Interviewer: The target is a tail assembly chaperone: MSDSDINEMVGSLFKELLDSVRVPEPLEVAPGLVVSNPTKKQANELMKATTEEDAQRIIFGDQFDRAMDLFDPQPIQVWNAFMEKYNEHFFRK

The starting nanobody is: QLQLVESGGGLVQAGGSMRLSCAASRNIDDFLAGWHRQAPGKQRELVAKIFYGLTYYADSVKGRFTISRDNTKNTVYLQMNSLKVEDTAVYYCAAGPGFAWNPYWGQGTQVTVSS

Backbone model:
């Protein structure tokens, strides 16, 4: 989307929503490992995911390997606690 | 831990409606909840999932079934309309933290759709 396309949206409901909707801050999991607010597409893809790994790849994107290096050696309860925080942070009203 | 108890199953005529309930023993607001079903001789299959404002439905039930939840009652519902004989199964409630793949399960409730 070009800068001229964005300017054409001034005064539209979409632009009003972009300017007014307050979204959660990115979630810093560890130094240099930050998880962003999921897009509408990513949230829908999470609901469709058929494996745990597919869901994890959607959450972390290109940071997946770094994230798994961090969590894989830890007790499963640490992963579960992160997922509860992730869900609360991004999805709770 | 977490206990899930399904209710609302029974016998219903084809074309009819039925609502299943799944009562959780504690708060599950941040849990992904869902309904699965298993017909005799078949594998358990996902029917519907709900997570906050997001829902998912299997193609076989889309447009006929609606999943919902009331977090003040720790309860998840499955509204089943336009029931078919093929919907006959034991229905299981499942819930777990977010997109975790090891949910807690209920014991199941039988739904029988007669022609």
């Amino acid at each position: 989307m070009s800068d001229s396309d964005i300017n054409e949206m001034v005064g539209s409901l979409f632009k009003e929503l972009l300017d007014s909707v307050r979204v959660p801050e990115p979630l810093e999991v560890a130094p240099g490992l930050v998880v962003s607010n999921p897009t509408k597409k990513q949230a829908n893809e999470l609901m469709k995911a058929t494996t745990e790994e597919d869901a994890q790849r959607i959450i972390f994107g290109d940071q997946f390997d770094r994230a798994m290096d961090l969590f894989d050696p830890q007790p499963i309860q640490v992963w579960n606690a992160f997922m509860e925080k992730y869900n609360e942070h991004f999805f709770r009203k | 831990q977490l206990q899930l108890v399904e209710s609302g199953g029974g016998l219903v005529q084809a074309g009819g409606s039925m609502r299943l309930s799944c009562a959780a023993s504690r708060n599950i607001d941040d849990f992904l909840a869902g309904w699965h079903r298993q017909a005799p001789g078949k594998q358990r299959e996902l029917v519907a999932k709900i997570f906050y404002g997001l829902t998912y439905y299997a193609d076989s039930v889309k447009g006929r079934f609606t999943i919902s939840r009331d977090n003040t009652k720790n309860t998840v519902y499955l509204q089943m309309n336009s029931l078919k004989v093929e919907d006959t199964a034991v229905y299981y409630c499942a819930a777990g933290p977010g997109f975790a793949w090891n949910p807690y399960w209920g014991q199941g409730t039988q739904v029988t759709v007669s022609s």

Designer: All structures and binding outcomes here are computed, not measured, and may be mistaken.

Interviewer: Would F31->R/G98->D leave the nanobody binding any differently?

Designer: Yes, more weakly, by prediction. Binder F31 has no steady contact and G98 only grazes target N87. The candidate cannot be placed reliably, so contacts don't explain the loss. Only improvements carry forward.

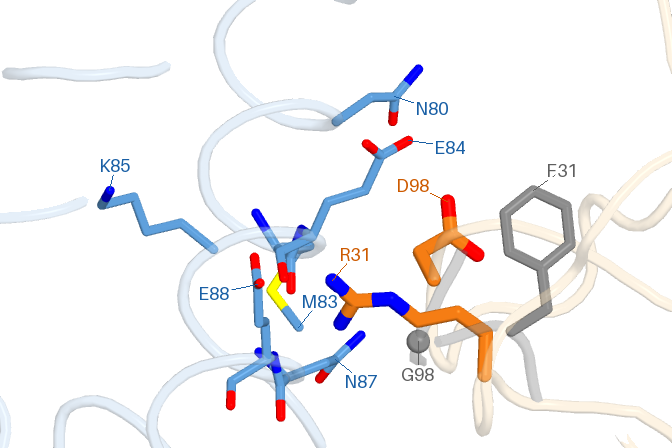
F31->R/G98->D on the earlier pose, with old side chains gray, new ones orange, and target residues, including E84 and N87, blue. Only one of the repeated predictions is pictured each time, with dashes for its possible hydrogen bonds; the description keeps to bonds found in a majority of the models.

Interviewer: Suppose G53->D/T55->I were present. Would it be a poorer binder?

Designer: No, a better one is predicted, so both stay. Binder position 53 still has no steady contact, and 55 still just brushes target M47. Binder D30 no longer sits near target E88, which may ease repulsion, but the changed residues' own contacts explain little.

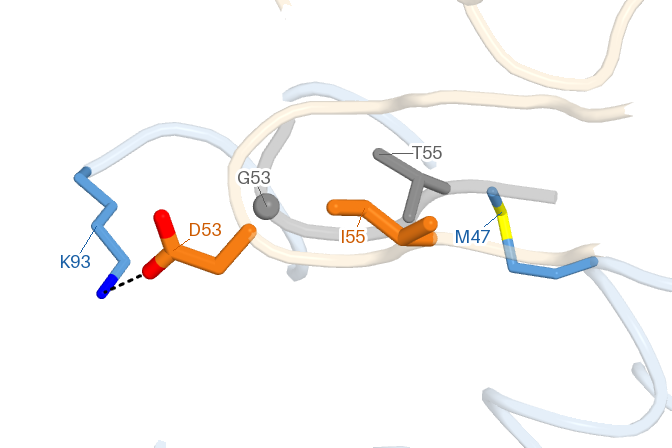
G53->D/T55->I with target M47 and K93.

Interviewer: Would P97->R/W101->F hurt how it sticks?

Designer: No, it should help, and both are kept. Where proline grazed target N87, arginine makes a backbone hydrogen bond to it and a salt bridge with target E84. The smaller ring at 101 keeps target E52 but gives up A49, T51 and A55. Either change could be responsible.

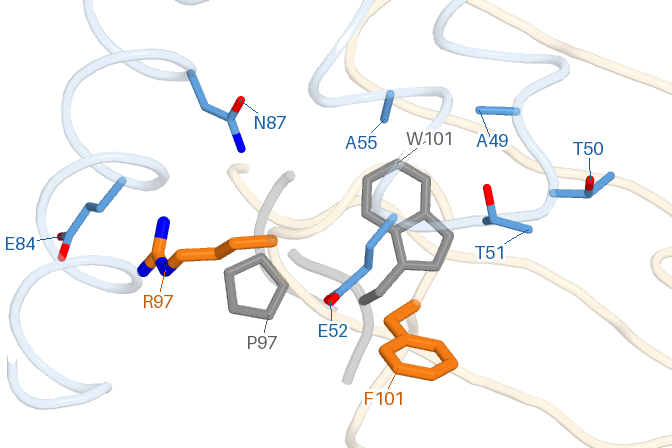
P97->R/W101->F with target A49, E52, E84 and N87.

Interviewer: Would R97->E/A100->G bind any differently from that?

Designer: Yes, more strongly in the prediction, making it the best design so far. The bridge to target E84 goes, and position 100 trades packing on target A49, T50 and T51 for glancing contacts. However, binder D30 gains a salt bridge with target R92, binder F99 a backbone hydrogen bond to target N87, and binder L46 contact with target K48. Glycine may let the CDR3 loop settle differently.

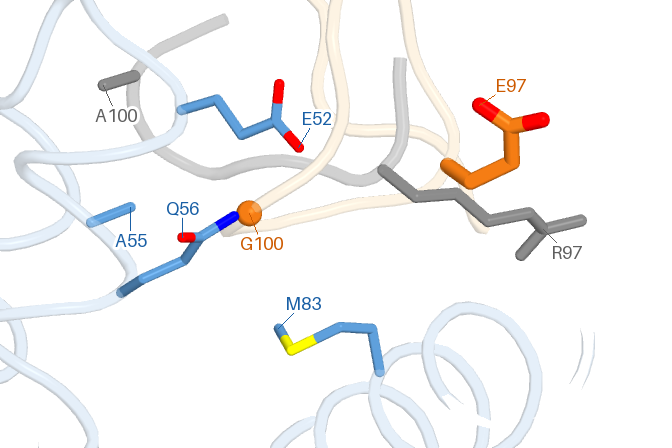
R97->E/A100->G, the old binder laid onto the new pose, with target E52, A55, Q56 and M83.

Interviewer: Suppose Y52->W/F99->H were added. Would binding be poorer?

Designer: Yes, predicted to be far poorer, with no reliable placement. Binder Y52 had rested on target F91 and R92, and binder F99 on target L46, M47 and F91. Polar histidine may suit that greasy patch badly, or tryptophan may be too bulky.

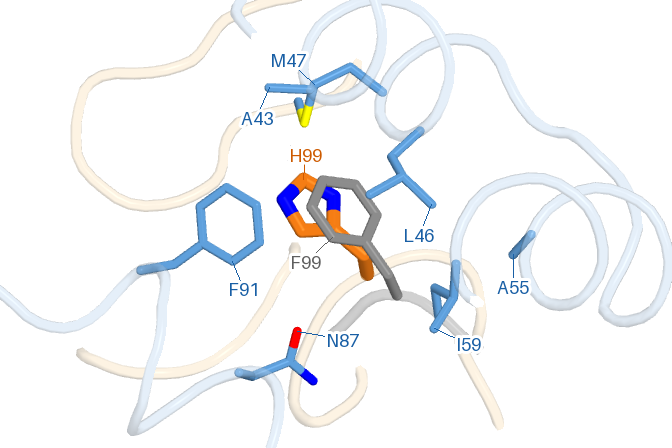
F99->H with target L46, M47 and F91.

Interviewer: Would D30->Y/F51->R hurt?

Designer: Yes, it's predicted to hurt badly, and the pose is uncertain. Tyrosine cannot replace the salt bridge to target R92, while arginine brings a charge where a ring lay against target M47, N87 and F91. Both could be costly.

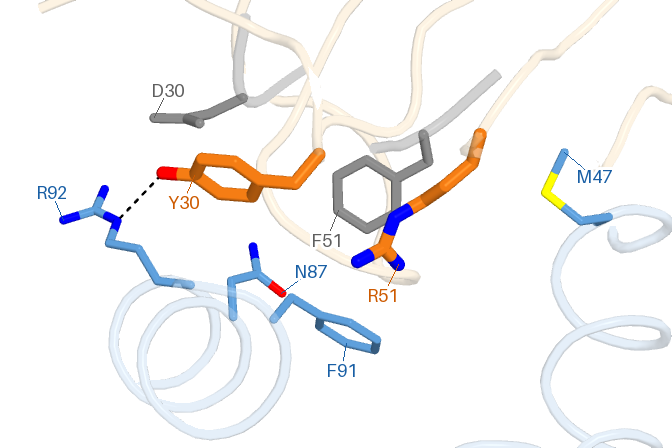
D30->Y/F51->R with target M47, N87, F91 and R92.

Interviewer: Would I55->T/G100->A alter binding?

Designer: Yes, it should be far weaker. Either residue at 55 brushes target M47, but alanine loses glycine's light contacts, and binder F99 loses its hydrogen bond to target N87. Perhaps even a methyl group disturbs the loop, though that change isn't isolated.

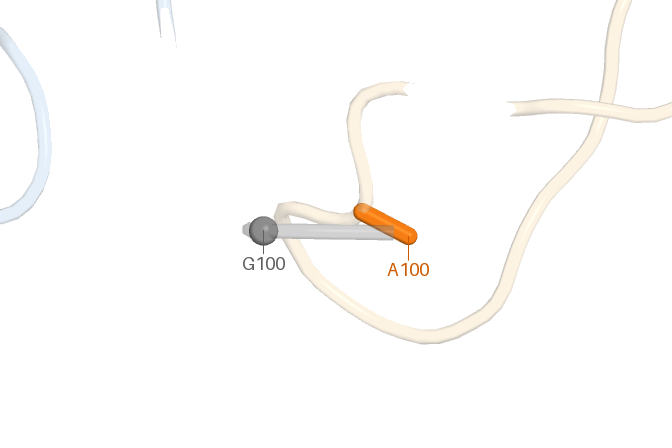
G100->A, with the old binder laid onto the new pose.

Interviewer: With Y52->H/F101->V, would it be a poorer binder?

Designer: Yes, a poorer one is expected. Histidine keeps tyrosine's contacts with target F91 and R92. In the best design so far, binder F101 lies against target N80, M83 and E84; valine meets target E52 instead. That, and the loss of binder D30's salt bridge, may explain the decline.

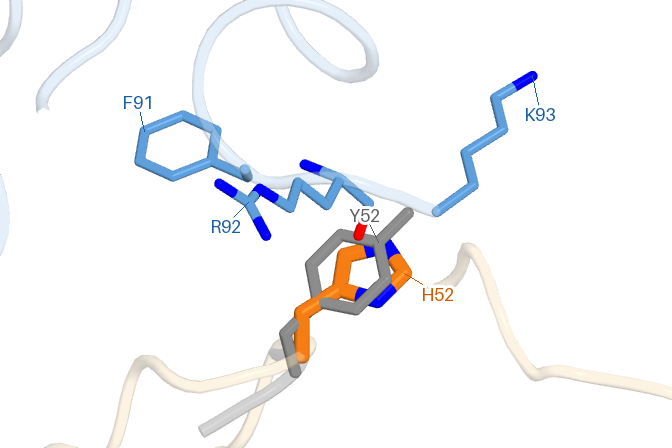
Y52->H with target F91, R92 and K93.

Interviewer: Would Y52->F/D53->G weaken its hold?

Designer: Yes, greatly, by prediction. Binder D53 forms a salt bridge with target K93 in the best design so far, which glycine cannot do. The pose shifts, and the ring at 52, lacking its hydroxyl, swaps target R92 for K93. Binder D29 takes over the bridge, apparently without compensating.

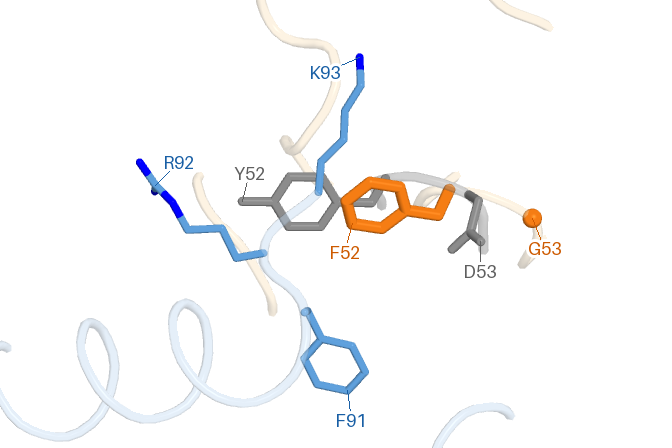
Y52->F/D53->G with target F91, R92 and K93.

Interviewer: Would F51->W/F99->V bind any differently?

Designer: Yes, far more weakly, as modelled. Tryptophan keeps the same partners at 51, while valine retains target L46 and gains Y86 but loses M47 and F91. It is probably too short to span that patch, though tryptophan's bulk could also matter.

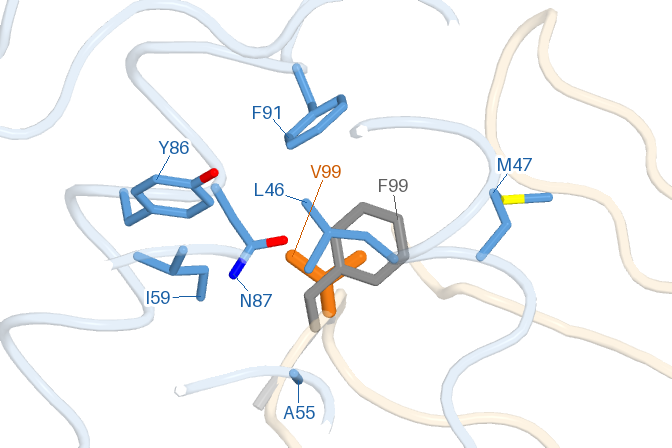
F99->V with target L46, M47, Y86 and F91.

Interviewer: Suppose it carried D53->G/N102->T. Would it be poorer?

Designer: Yes, much poorer in the prediction. The salt bridge to target K93 goes, as does binder N102's hydrogen bond to target E52. Neither replacement finds a steady partner, suggesting that these polar links matter.

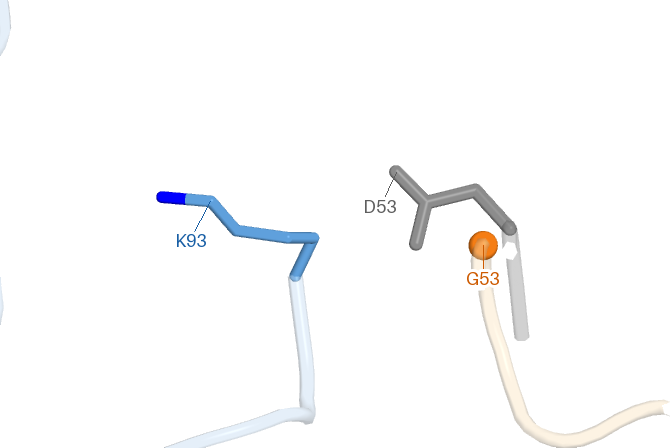
D53->G with target K93.

Interviewer: Would F51->V/Y56->A hurt?

Designer: Yes, severe harm is predicted, with no dependable pose. Both original rings lie on target M47, with binder Y56 also reaching target K48. Smaller side chains would presumably leave that surface uncovered.

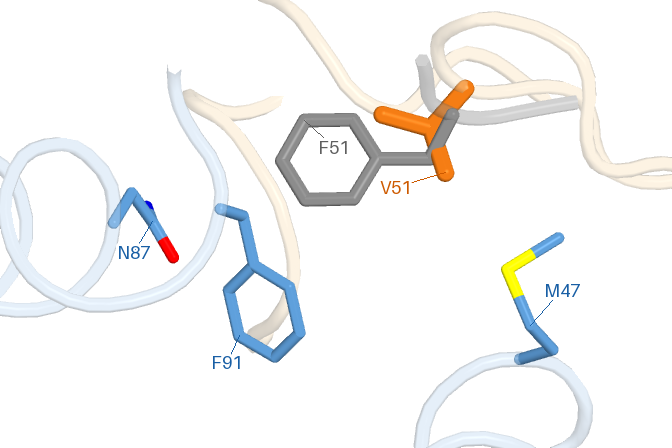
F51->V with target M47, N87 and F91.

Interviewer: Would G100->R/F101->W make a difference?

Designer: Yes, binding should be much weaker. Arginine reaches target N80 and M83, hydrogen bonding to N80, while the ring at 101 leaves them for target A49 through E52. Binder F99 and N102 lose their hydrogen bonds, so the new contacts seem to come at the expense of the loop's fit.

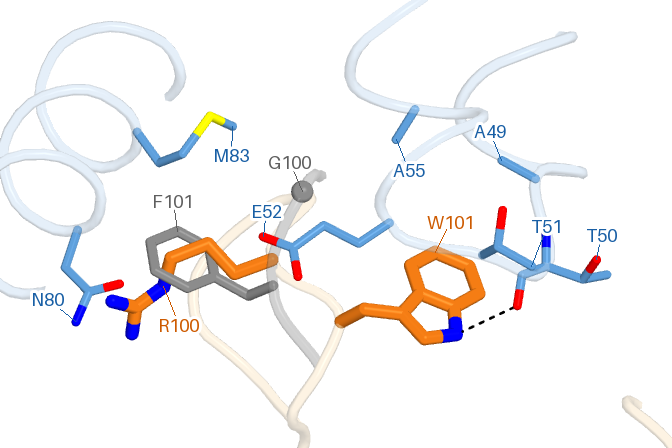
G100->R/F101->W with target A49, E52, N80 and M83.

Interviewer: Would F51->T/D53->Q make a poorer binder?

Designer: Yes, a far poorer one is predicted. Threonine keeps target M47 but loses N87 and F91. Neutral glutamine touches target F91 instead of pairing with K93. Lost ring surface and lost charge may both contribute.

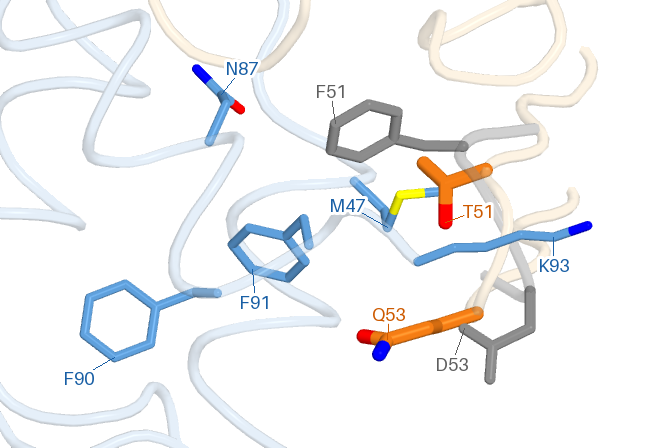
F51->T/D53->Q with target M47, N87, F91 and K93.

Interviewer: Would L54->W/G98->D hurt how it sticks?

Designer: Yes, it's expected to hurt greatly. Tryptophan keeps target F91 but exchanges M47 for A43, and aspartate loses glycine's faint contact with target N87. Binder F99 also loses target M47 and its hydrogen bond, so either change may disrupt the central packing.

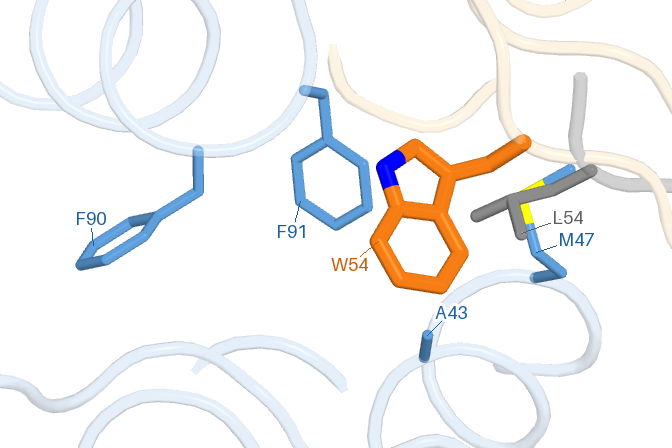
L54->W with target A43, M47, F90 and F91.

Interviewer: Would E97->S/G100->T bind differently?

Designer: Yes, far more weakly, by prediction. Serine skims target N87 just as glutamate did, but threonine finds no steady contact, and binder F99's hydrogen bond disappears. A branched residue may not allow the backbone shape that glycine does.

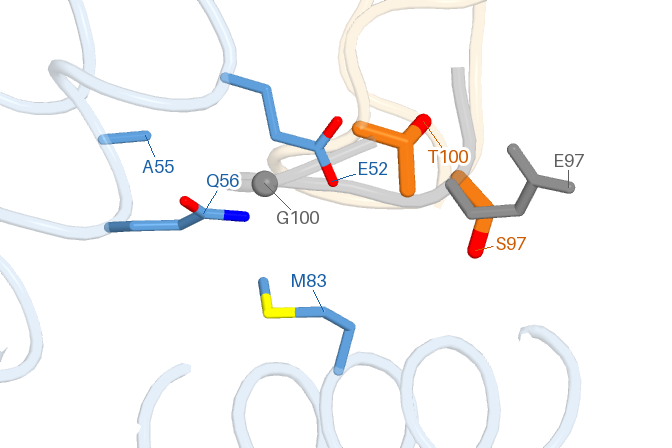
E97->S/G100->T with target E52, A55, Q56 and M83.

Interviewer: Suppose L32->S/G100->S were present. Would binding suffer?

Designer: Yes, heavily, as modelled. Binder L32 had packed against target M47, and neither serine makes a steady contact. Binder F99's hydrogen bond goes, as in every candidate replacing G100, suggesting that the loop needs glycine there.

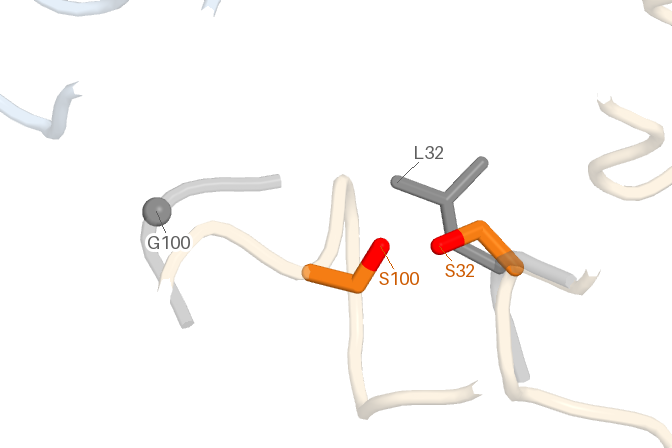
L32->S/G100->S, with the old binder laid onto the new pose.

Interviewer: Which design is best overall?

Designer: The fourth candidate, carrying G53->D/T55->I/P97->E/A100->G/W101->F relative to the start. It is predicted to bind far better than the starting nanobody, with moderate confidence in its interface.

Its sequence is: QLQLVESGGGLVQAGGSMRLSCAASRNIDDFLAGWHRQAPGKQRELVAKIFYDLIYYADSVKGRFTISRDNTKNTVYLQMNSLKVEDTAVYYCAAGEGFGFNPYWGQGTQVTVSS

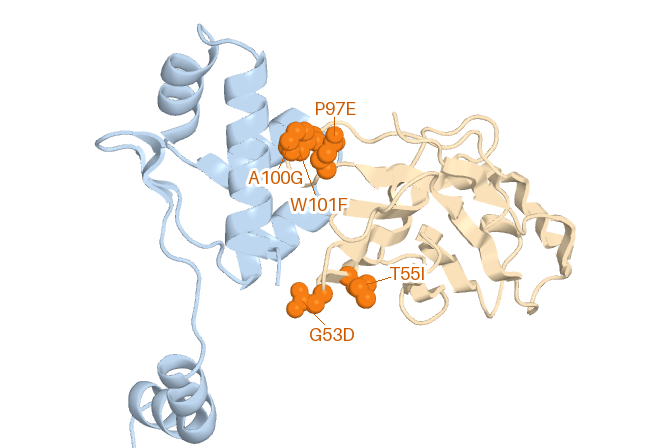
The final complex, target pale blue and binder pale orange, with side chains that differ from the start as orange spheres.

Interviewer: What does this target want from a binder?

Designer: The predictions favor hydrophobic cover over target M47 and F91, from aromatic binder residues F51, Y52, Y56 and F99, supported by L32 and L54. Around that core, they favor acidic binder D30 and D53 facing target R92 and K93, binder K49 hydrogen bonding to the target's backbone, and binder N102 to target E52. In CDR3 they favor glycine at 100, which seems to let binder F99 bond to target N87 and binder F101 rest on target N80, M83 and E84.

They disfavor shrinking the core residues or making them polar, removing those acids, or restoring a side chain at 100. Since the changes all come in pairs, each single-position preference remains an inference.